Scientist: The target is sporulation protein YqfC from Bacillota: MDLRRGVSEALDLPKEIMLDLPLISLMGREEITIENHKGILTYGEESIRIGTKAGTLCIRGEDLGLKQLTTDVLVITGKVVALEFLT

The starting nanobody is: QVQLVESGGGLVQAGGSLRLSCAASGFTSGYSIYHWYRQAPGKEREWVAAIDSINGVAHYADSVKGRFTISRDNAKNTVYLQMNSLKPEDTAVYYCNVLAQLSDTDVRRYWGQGTQVTVSA

Structure prediction before any mutation:
Amino acid sequence: MDLRRGVSEALDLPKEIMLDLPLISLMGREEITIENHKGILTYGEESIRIGTKAGTLCIRGEDLGLKQLTTDVLVITGKVVALEFLT
Amino acid sequence: QVQLVESGGGLVQAGGSLRLSCAASGFTSGYSIYHWYRQAPGKEREWVAAIDSINGVAHYADSVKGRFTISRDNAKNTVYLQMNSLKPEDTAVYYCNVLAQLSDTDVRRYWGQGTQVTVSA
Repeated sequence: MDLRRGVSEALDLPKEIMLDLPLISLMGREEITIENHKGILTYGEESIRIGTKAGTLCIRGEDLGLKQLTTDVLVITGKVVALEFLT
Repeated sequence: QVQLVESGGGLVQAGGSLRLSCAASGFTSGYSIYHWYRQAPGKEREWVAAIDSINGVAHYADSVKGRFTISRDNAKNTVYLQMNSLKPEDTAVYYCNVLAQLSDTDVRRYWGQGTQVTVSA
């Protein structure tokens, strides 16, 4: 869901806010791409916690690893079991 | 190859301060994330703090928020952990860790050997 184009009445959302929202893409249960991440808090083979504007995202799984890590993009591989936003 | 060397540990009285350093070498990637972990005797290793190499976004474990500050000096390729208001419970071996992109499809995690911090009552 992307409300950037749908909010047109009073004010456009600031570009910084719209660009900060995490965009999460899941390819089966084998690969997760997270765009607009705010870094990784913890990293292990069974769980990875990622900072985002929408809160801390926890990826749980088995044999988790990182395929890509840039300022904008984070690609996680492995057997994905769950995604949840913590608190 | 990638090496992380921690320093700055030592013996300090409760309420005191120490600054740990983690000097990194041996890689040329632009983006990386540094972590501090610690391990007290008989306990599992626990995460303490994280900072990324470009934006300087920092995260902290609840047990150290407000007392510890992670920072970086990109010119020296060094990450610091400023530890204030130290408690005996902060006694541990502190480890630096980095997640670094070595190539387009190769991200690796590297650990330092650790530095001892001992906080006496």

Colleague: Every structure and every effect on binding here is computed, a judgment drawn from how a structure prediction rates the interface, and none is measured.

Scientist: Numbering sequentially along each chain, what does I54L/V57M do to the nanobody?

Colleague: The modelled interface deteriorates sharply. In the baseline, these CDR2 residues rest against the target, I54 on T71 and V57 on K38. The candidate cannot be placed reliably, so contacts don't explain why such mild hydrophobic swaps cost so much.

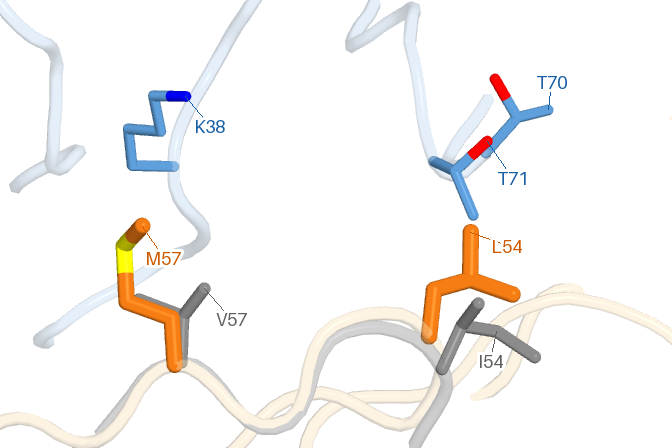
I54L/V57M overlaid on the baseline pose near target K38, T70 and T71, with old side chains gray, new ones orange and target residues blue. In every panel, a dashed line is a polar contact in that particular model; the text follows the consensus of the predictions, so the two can differ.

Scientist: What about Y31Q/V57P?

Colleague: That is expected to be a much weaker binder, with no dependable pose. The binder's Y31, in CDR1, lies against target H37, L69, T70 and T71. Glutamine gives up that broad aromatic surface, while proline may distort CDR2 beside target K38. Either could be responsible.

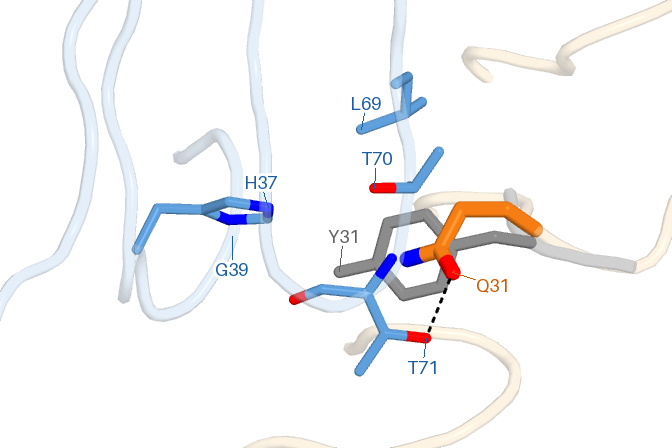
Y31Q near target H37, L69, T70 and T71.

Scientist: And L99R/Q101Y in CDR3?

Colleague: The modelled interaction gets far weaker. L99 normally sits against target I40, Y43 and L66, a hydrophobic patch that probably suits a charge poorly. Q101 touches target Q68 and L69 and hydrogen-bonds to the L69 backbone, which tyrosine may not reproduce. The new placement is uncertain.

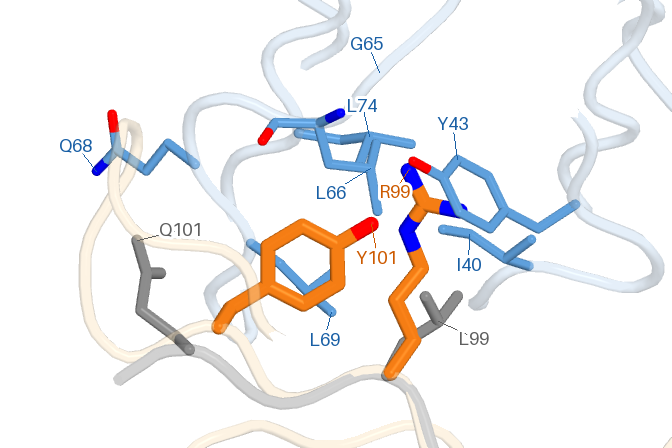
L99R/Q101Y overlaid on the baseline pose near target I40, Y43, L66 and L69.

Scientist: How does T105S/R109Q fare?

Colleague: The modelled interface is about as good as before, and the baseline stays. In CDR3, serine grazes target K67 just as threonine does. Q109 still leans on target Y43 but loses arginine's hydrogen bond to its backbone, while the binder's H35 gains contact with target L41. That bond appears dispensable here.

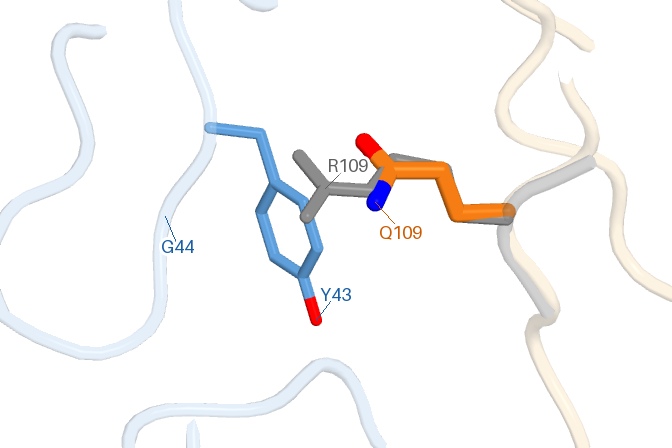
R109Q beside target Y43 and G44.

Scientist: What happens with I54V/D106W/V107I?

Colleague: It is a poorer predicted binder. In CDR3, V107 nestles against target L66, Q68 and L69, while D106 only brushes K67. Enlarging both could crowd that strand, and valine at 54 shortens the side chain facing target T71. Without a trustworthy pose, the cause stays open.

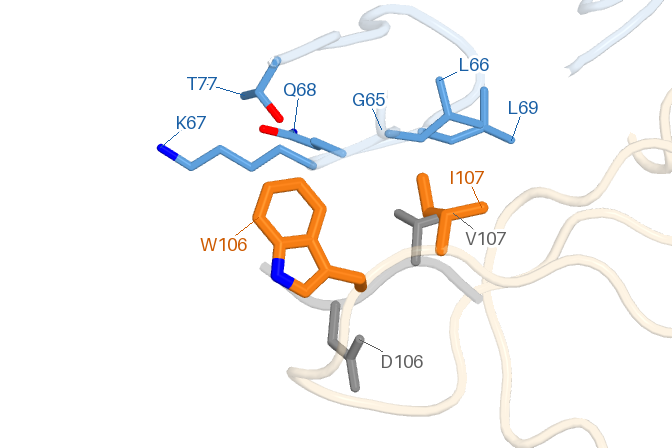
D106W/V107I along target L66, K67, Q68 and L69.

Scientist: And Y31P/D104Y?

Colleague: The modelled interaction gets weaker, and its geometry is unclear. Proline removes the ring covering target H37 and L69 through T71, and it constrains the CDR1 backbone. D104, in CDR3, hardly reaches target K67 and Q68, so more contact is at stake at 31, though neither edit is isolated.

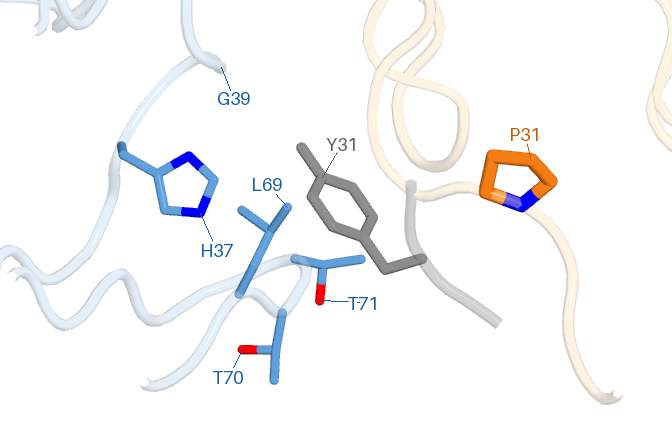
Y31P overlaid on the baseline pose near target H37, L69, T70 and T71.

Scientist: What comes of Y31F/A50V?

Colleague: The modelled interface deteriorates badly, with no settled pose. Phenylalanine keeps the ring and drops only the hydroxyl. A50, in CDR2, sits just within reach of target I40 and L41, where a branched side chain may not fit. Either the hydroxyl or the small size could matter.

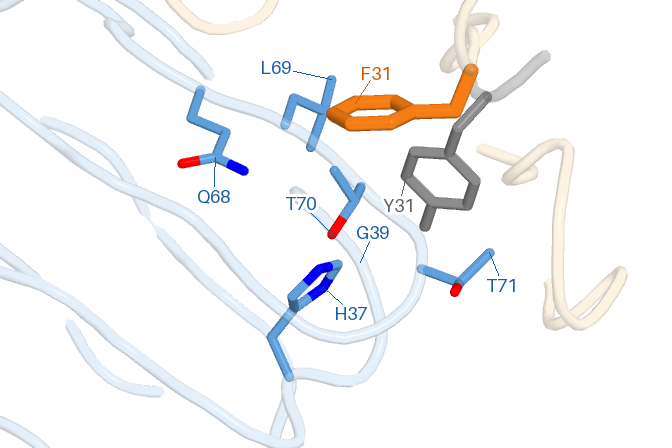
Y31F overlaid on the baseline pose near target H37, L69, T70 and T71.

Scientist: How about I33D/L99P?

Colleague: This candidate is a far poorer predicted binder and has no reliable placement. I33, in CDR1, contacts target G39, I40 and L69, and shares I40 with the binder's L99. Aspartate would put a charge against nonpolar surface, and proline could bend the base of CDR3, plausibly disrupting one hydrophobic cluster from both sides.

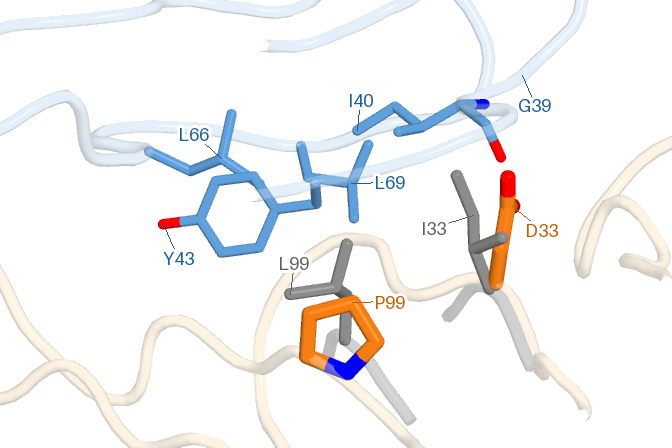
I33D/L99P overlaid on the baseline pose near target I40, Y43, L66 and L69.

Scientist: What is the effect of A50W/R109M?

Colleague: The modelled interaction gets much weaker, leaving the pose in doubt. Methionine cannot make arginine's side-chain hydrogen bond to target Y43, but the R109Q candidate loses that bond harmlessly. I therefore suspect the bulk of tryptophan beside target I40 and L41, without proof.

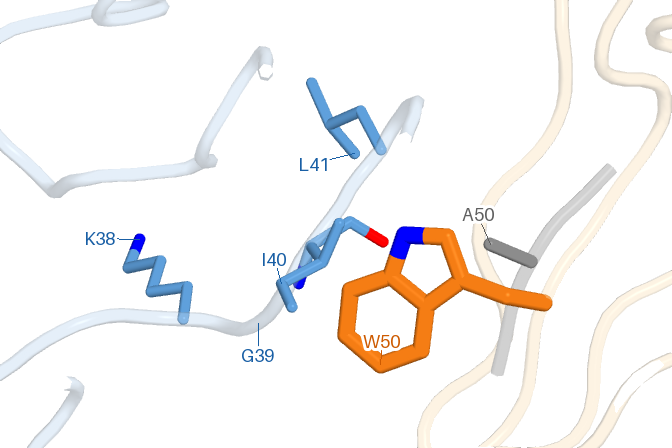
A50W beside target K38, G39, I40 and L41.

Scientist: And H35Y/A50W/V107W?

Colleague: We should expect a much weaker binder. H35, in CDR1, hydrogen-bonds to the target backbone at I40 and L41, A50 is close by, and V107 meets target L66, Q68 and L69. Larger rings at all these sites may hold the surfaces apart, though no credible pose shows it.

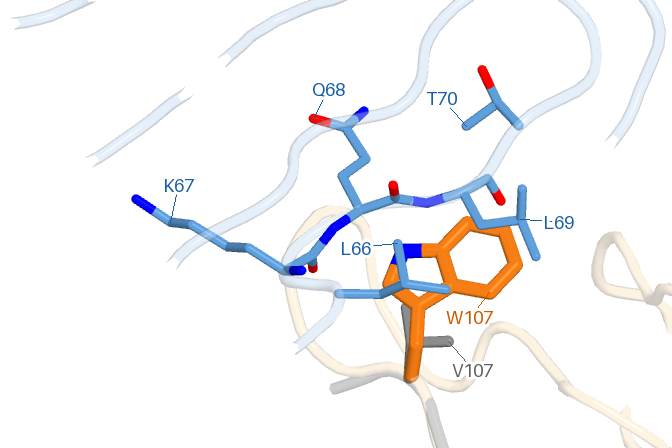
V107W overlaid on the baseline pose near target L66, K67, Q68 and L69.

Scientist: Where does Y31I/R109E land?

Colleague: It is a markedly poorer predicted binder, with no clear pose. Isoleucine lacks tyrosine's flat face for target H37 and L69 through T71, and glutamate reverses the charge next to target Y43. Their effects can't be separated.

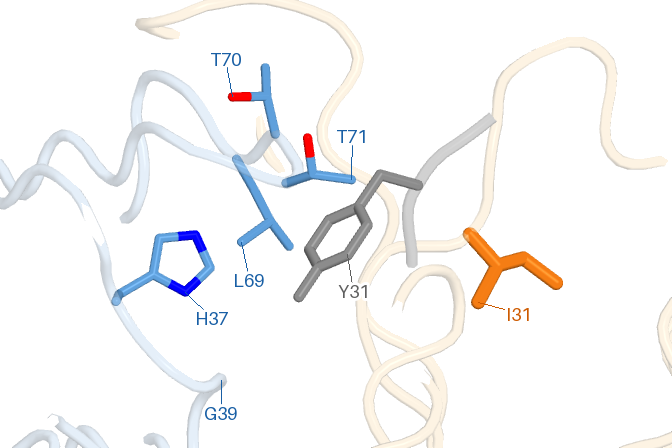
Y31I overlaid on the baseline pose near target H37, L69, T70 and T71.

Scientist: What does V57Y/R109S do?

Colleague: The modelled interface improves greatly, and this becomes the baseline. Y57 keeps valine's contact with target K38 and adds a hydrogen bond; tyrosine offers both a ring for lysine's nonpolar stem and a polar tip. S109 still touches target Y43 and hydrogen-bonds to it, as the binder's N97 now does too. The shorter side chain may let Y43 settle closer, but the edits share the credit.

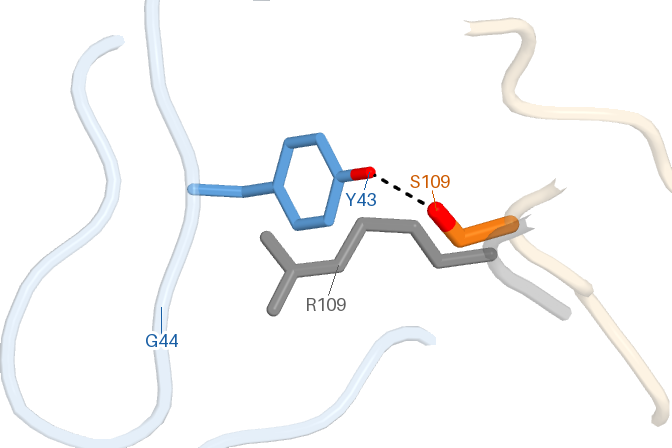
R109S beside target Y43 and G44.

Scientist: From there, what about V107F/S109R?

Colleague: The modelled interaction gets far weaker and the pose becomes uncertain. Phenylalanine may be too large for valine's place against target L66, Q68 and L69. Restoring arginine also removes serine's bond to target Y43, possibly undoing part of the previous gain.

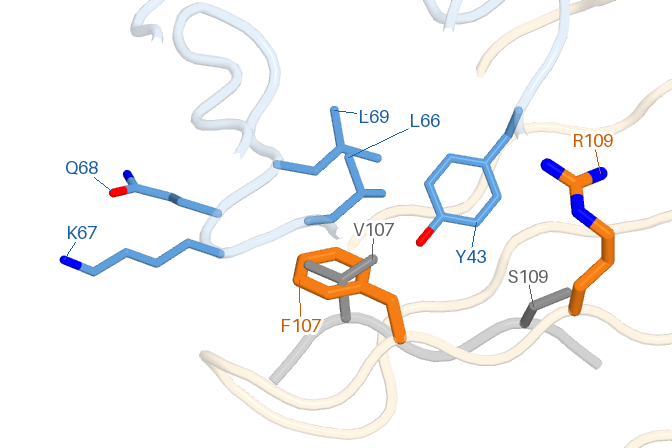
V107F/S109R near target Y43, L66, Q68 and L69.

Scientist: And N55S/L99V/T105D?

Colleague: That is expected to be a far weaker binder, and it can't be positioned with confidence. N55, in CDR2, only skims target T71. Valine may fall short of target I40, Y43 and L66, which leucine reaches. T105 rests on target K67 in this baseline, and any attraction between aspartate and that lysine fails to rescue the combination.

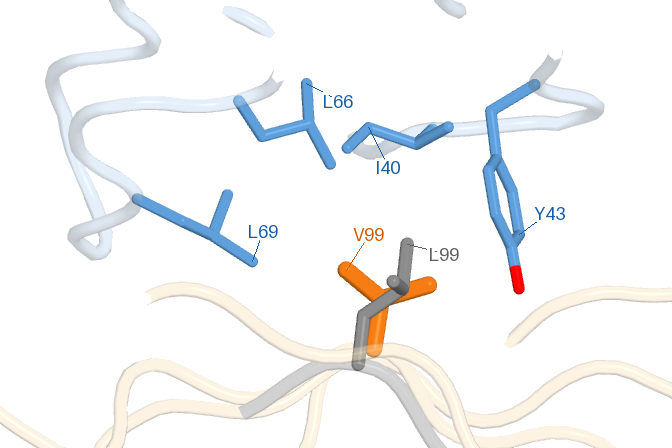
L99V facing target I40, Y43, L66 and L69.

Scientist: How does Y31H/D104R/V107N turn out?

Colleague: The modelled interface deteriorates severely, with no firm pose to inspect. Histidine offers target H37 and L69 a smaller, more polar ring. Arginine brings positive charge near target K67, and asparagine sets a polar group against target L66 and L69. Each could contribute.

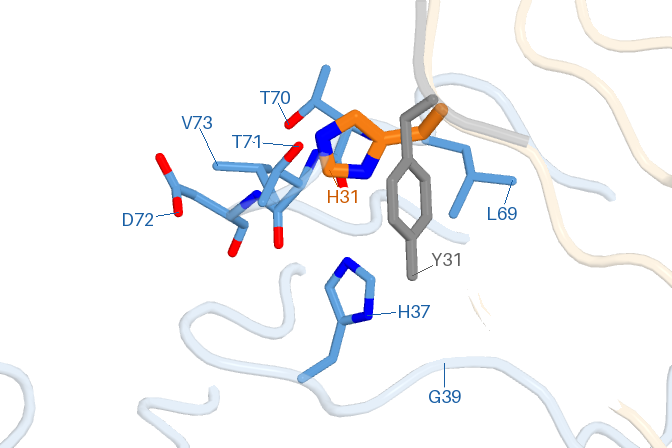
Y31H overlaid on the baseline pose near target H37, L69, T70 and T71.

Scientist: What about I54V/A100L/T105W?

Colleague: It is a better predicted binder and takes over as the baseline. W105 keeps the contact with target K67 and extends to T77, while the binder's V107 also gains K67. In CDR3, L100 just reaches target L69, where alanine has no steady contact. Position 54 only grazes target T71, before and after. Tryptophan's broad face across the strands is a plausible explanation, though it isn't tried alone.

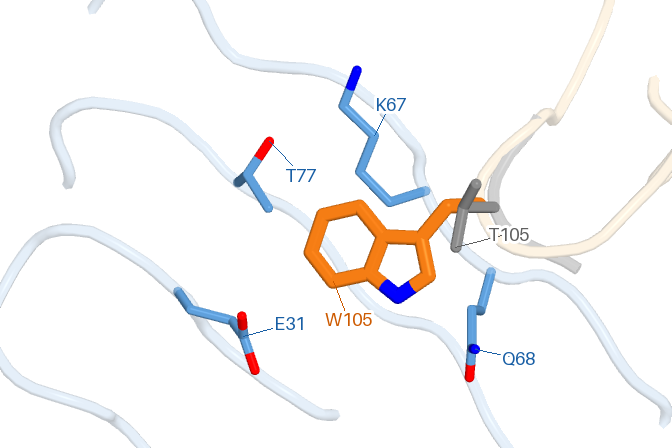
T105W near target E31, K67, Q68 and T77.

Scientist: And H35I/L102V?

Colleague: The modelled interaction gets stronger, so both edits are kept. Isoleucine gives up histidine's hydrogen bonds to the target backbone at I40 and L41, and its contact with Y43, to lie against T42. The binder's framework Y37 now hydrogen-bonds to the target Y43 backbone, and A50 settles onto target L41. Meanwhile, binder N97 loses its bond to target Y43, and L99 and Q101 lose contact with target L66 and Q68, respectively. Position 102, in CDR3, has no steady contact either way. The interface seems to reseat itself, although the contacts alone don't show why the trade pays.

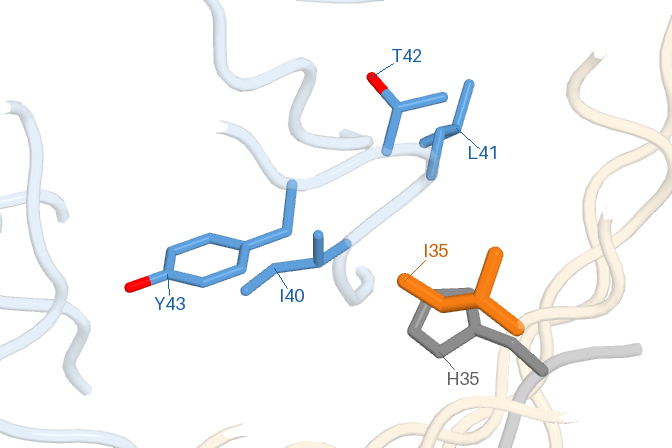
H35I beside target I40, L41, T42 and Y43.

Scientist: Which design is best overall?

Colleague: That one, carrying H35I/I54V/V57Y/A100L/L102V/T105W/R109S. It is expected to be a much stronger binder than the start, and its interface is predicted with confidence: QVQLVESGGGLVQAGGSLRLSCAASGFTSGYSIYIWYRQAPGKEREWVAAIDSVNGYAHYADSVKGRFTISRDNAKNTVYLQMNSLKPEDTAVYYCNVLLQVSDWDVRSYWGQGTQVTVSA

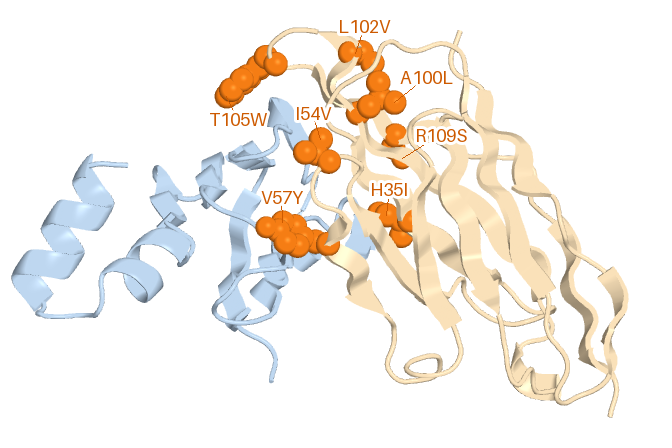
The final complex, with the target pale blue, the binder pale orange and the changed side chains as orange spheres.

Scientist: So what does this target want from a binder?

Colleague: The predictions favor covering the target stretches H37 to Y43 and L66 to T71. Hydrophobic binder residues carry the middle: I33 and L99 on target I40, I35 on T42, and V107 on L66 and L69. Aromatics flank them: Y31 on target H37 and L69 through T71, framework W47 on L41, T42 and R49, Y57 on K38, and W105 on K67, Q68 and V75.

Polar groups anchor the target's backbone: binder H59 at K38, W47 at L41, Y37 at Y43, Q101 at K67 and L69, and the backbone of D106 at K67. A small serine at 109 appears to suit target Y43.

The predictions argue against replacing binder Y31, enlarging A50 or V107, shortening L99, or putting charges or proline into the hydrophobic cluster. Every candidate combines edits, so these preferences remain inferences about individual positions.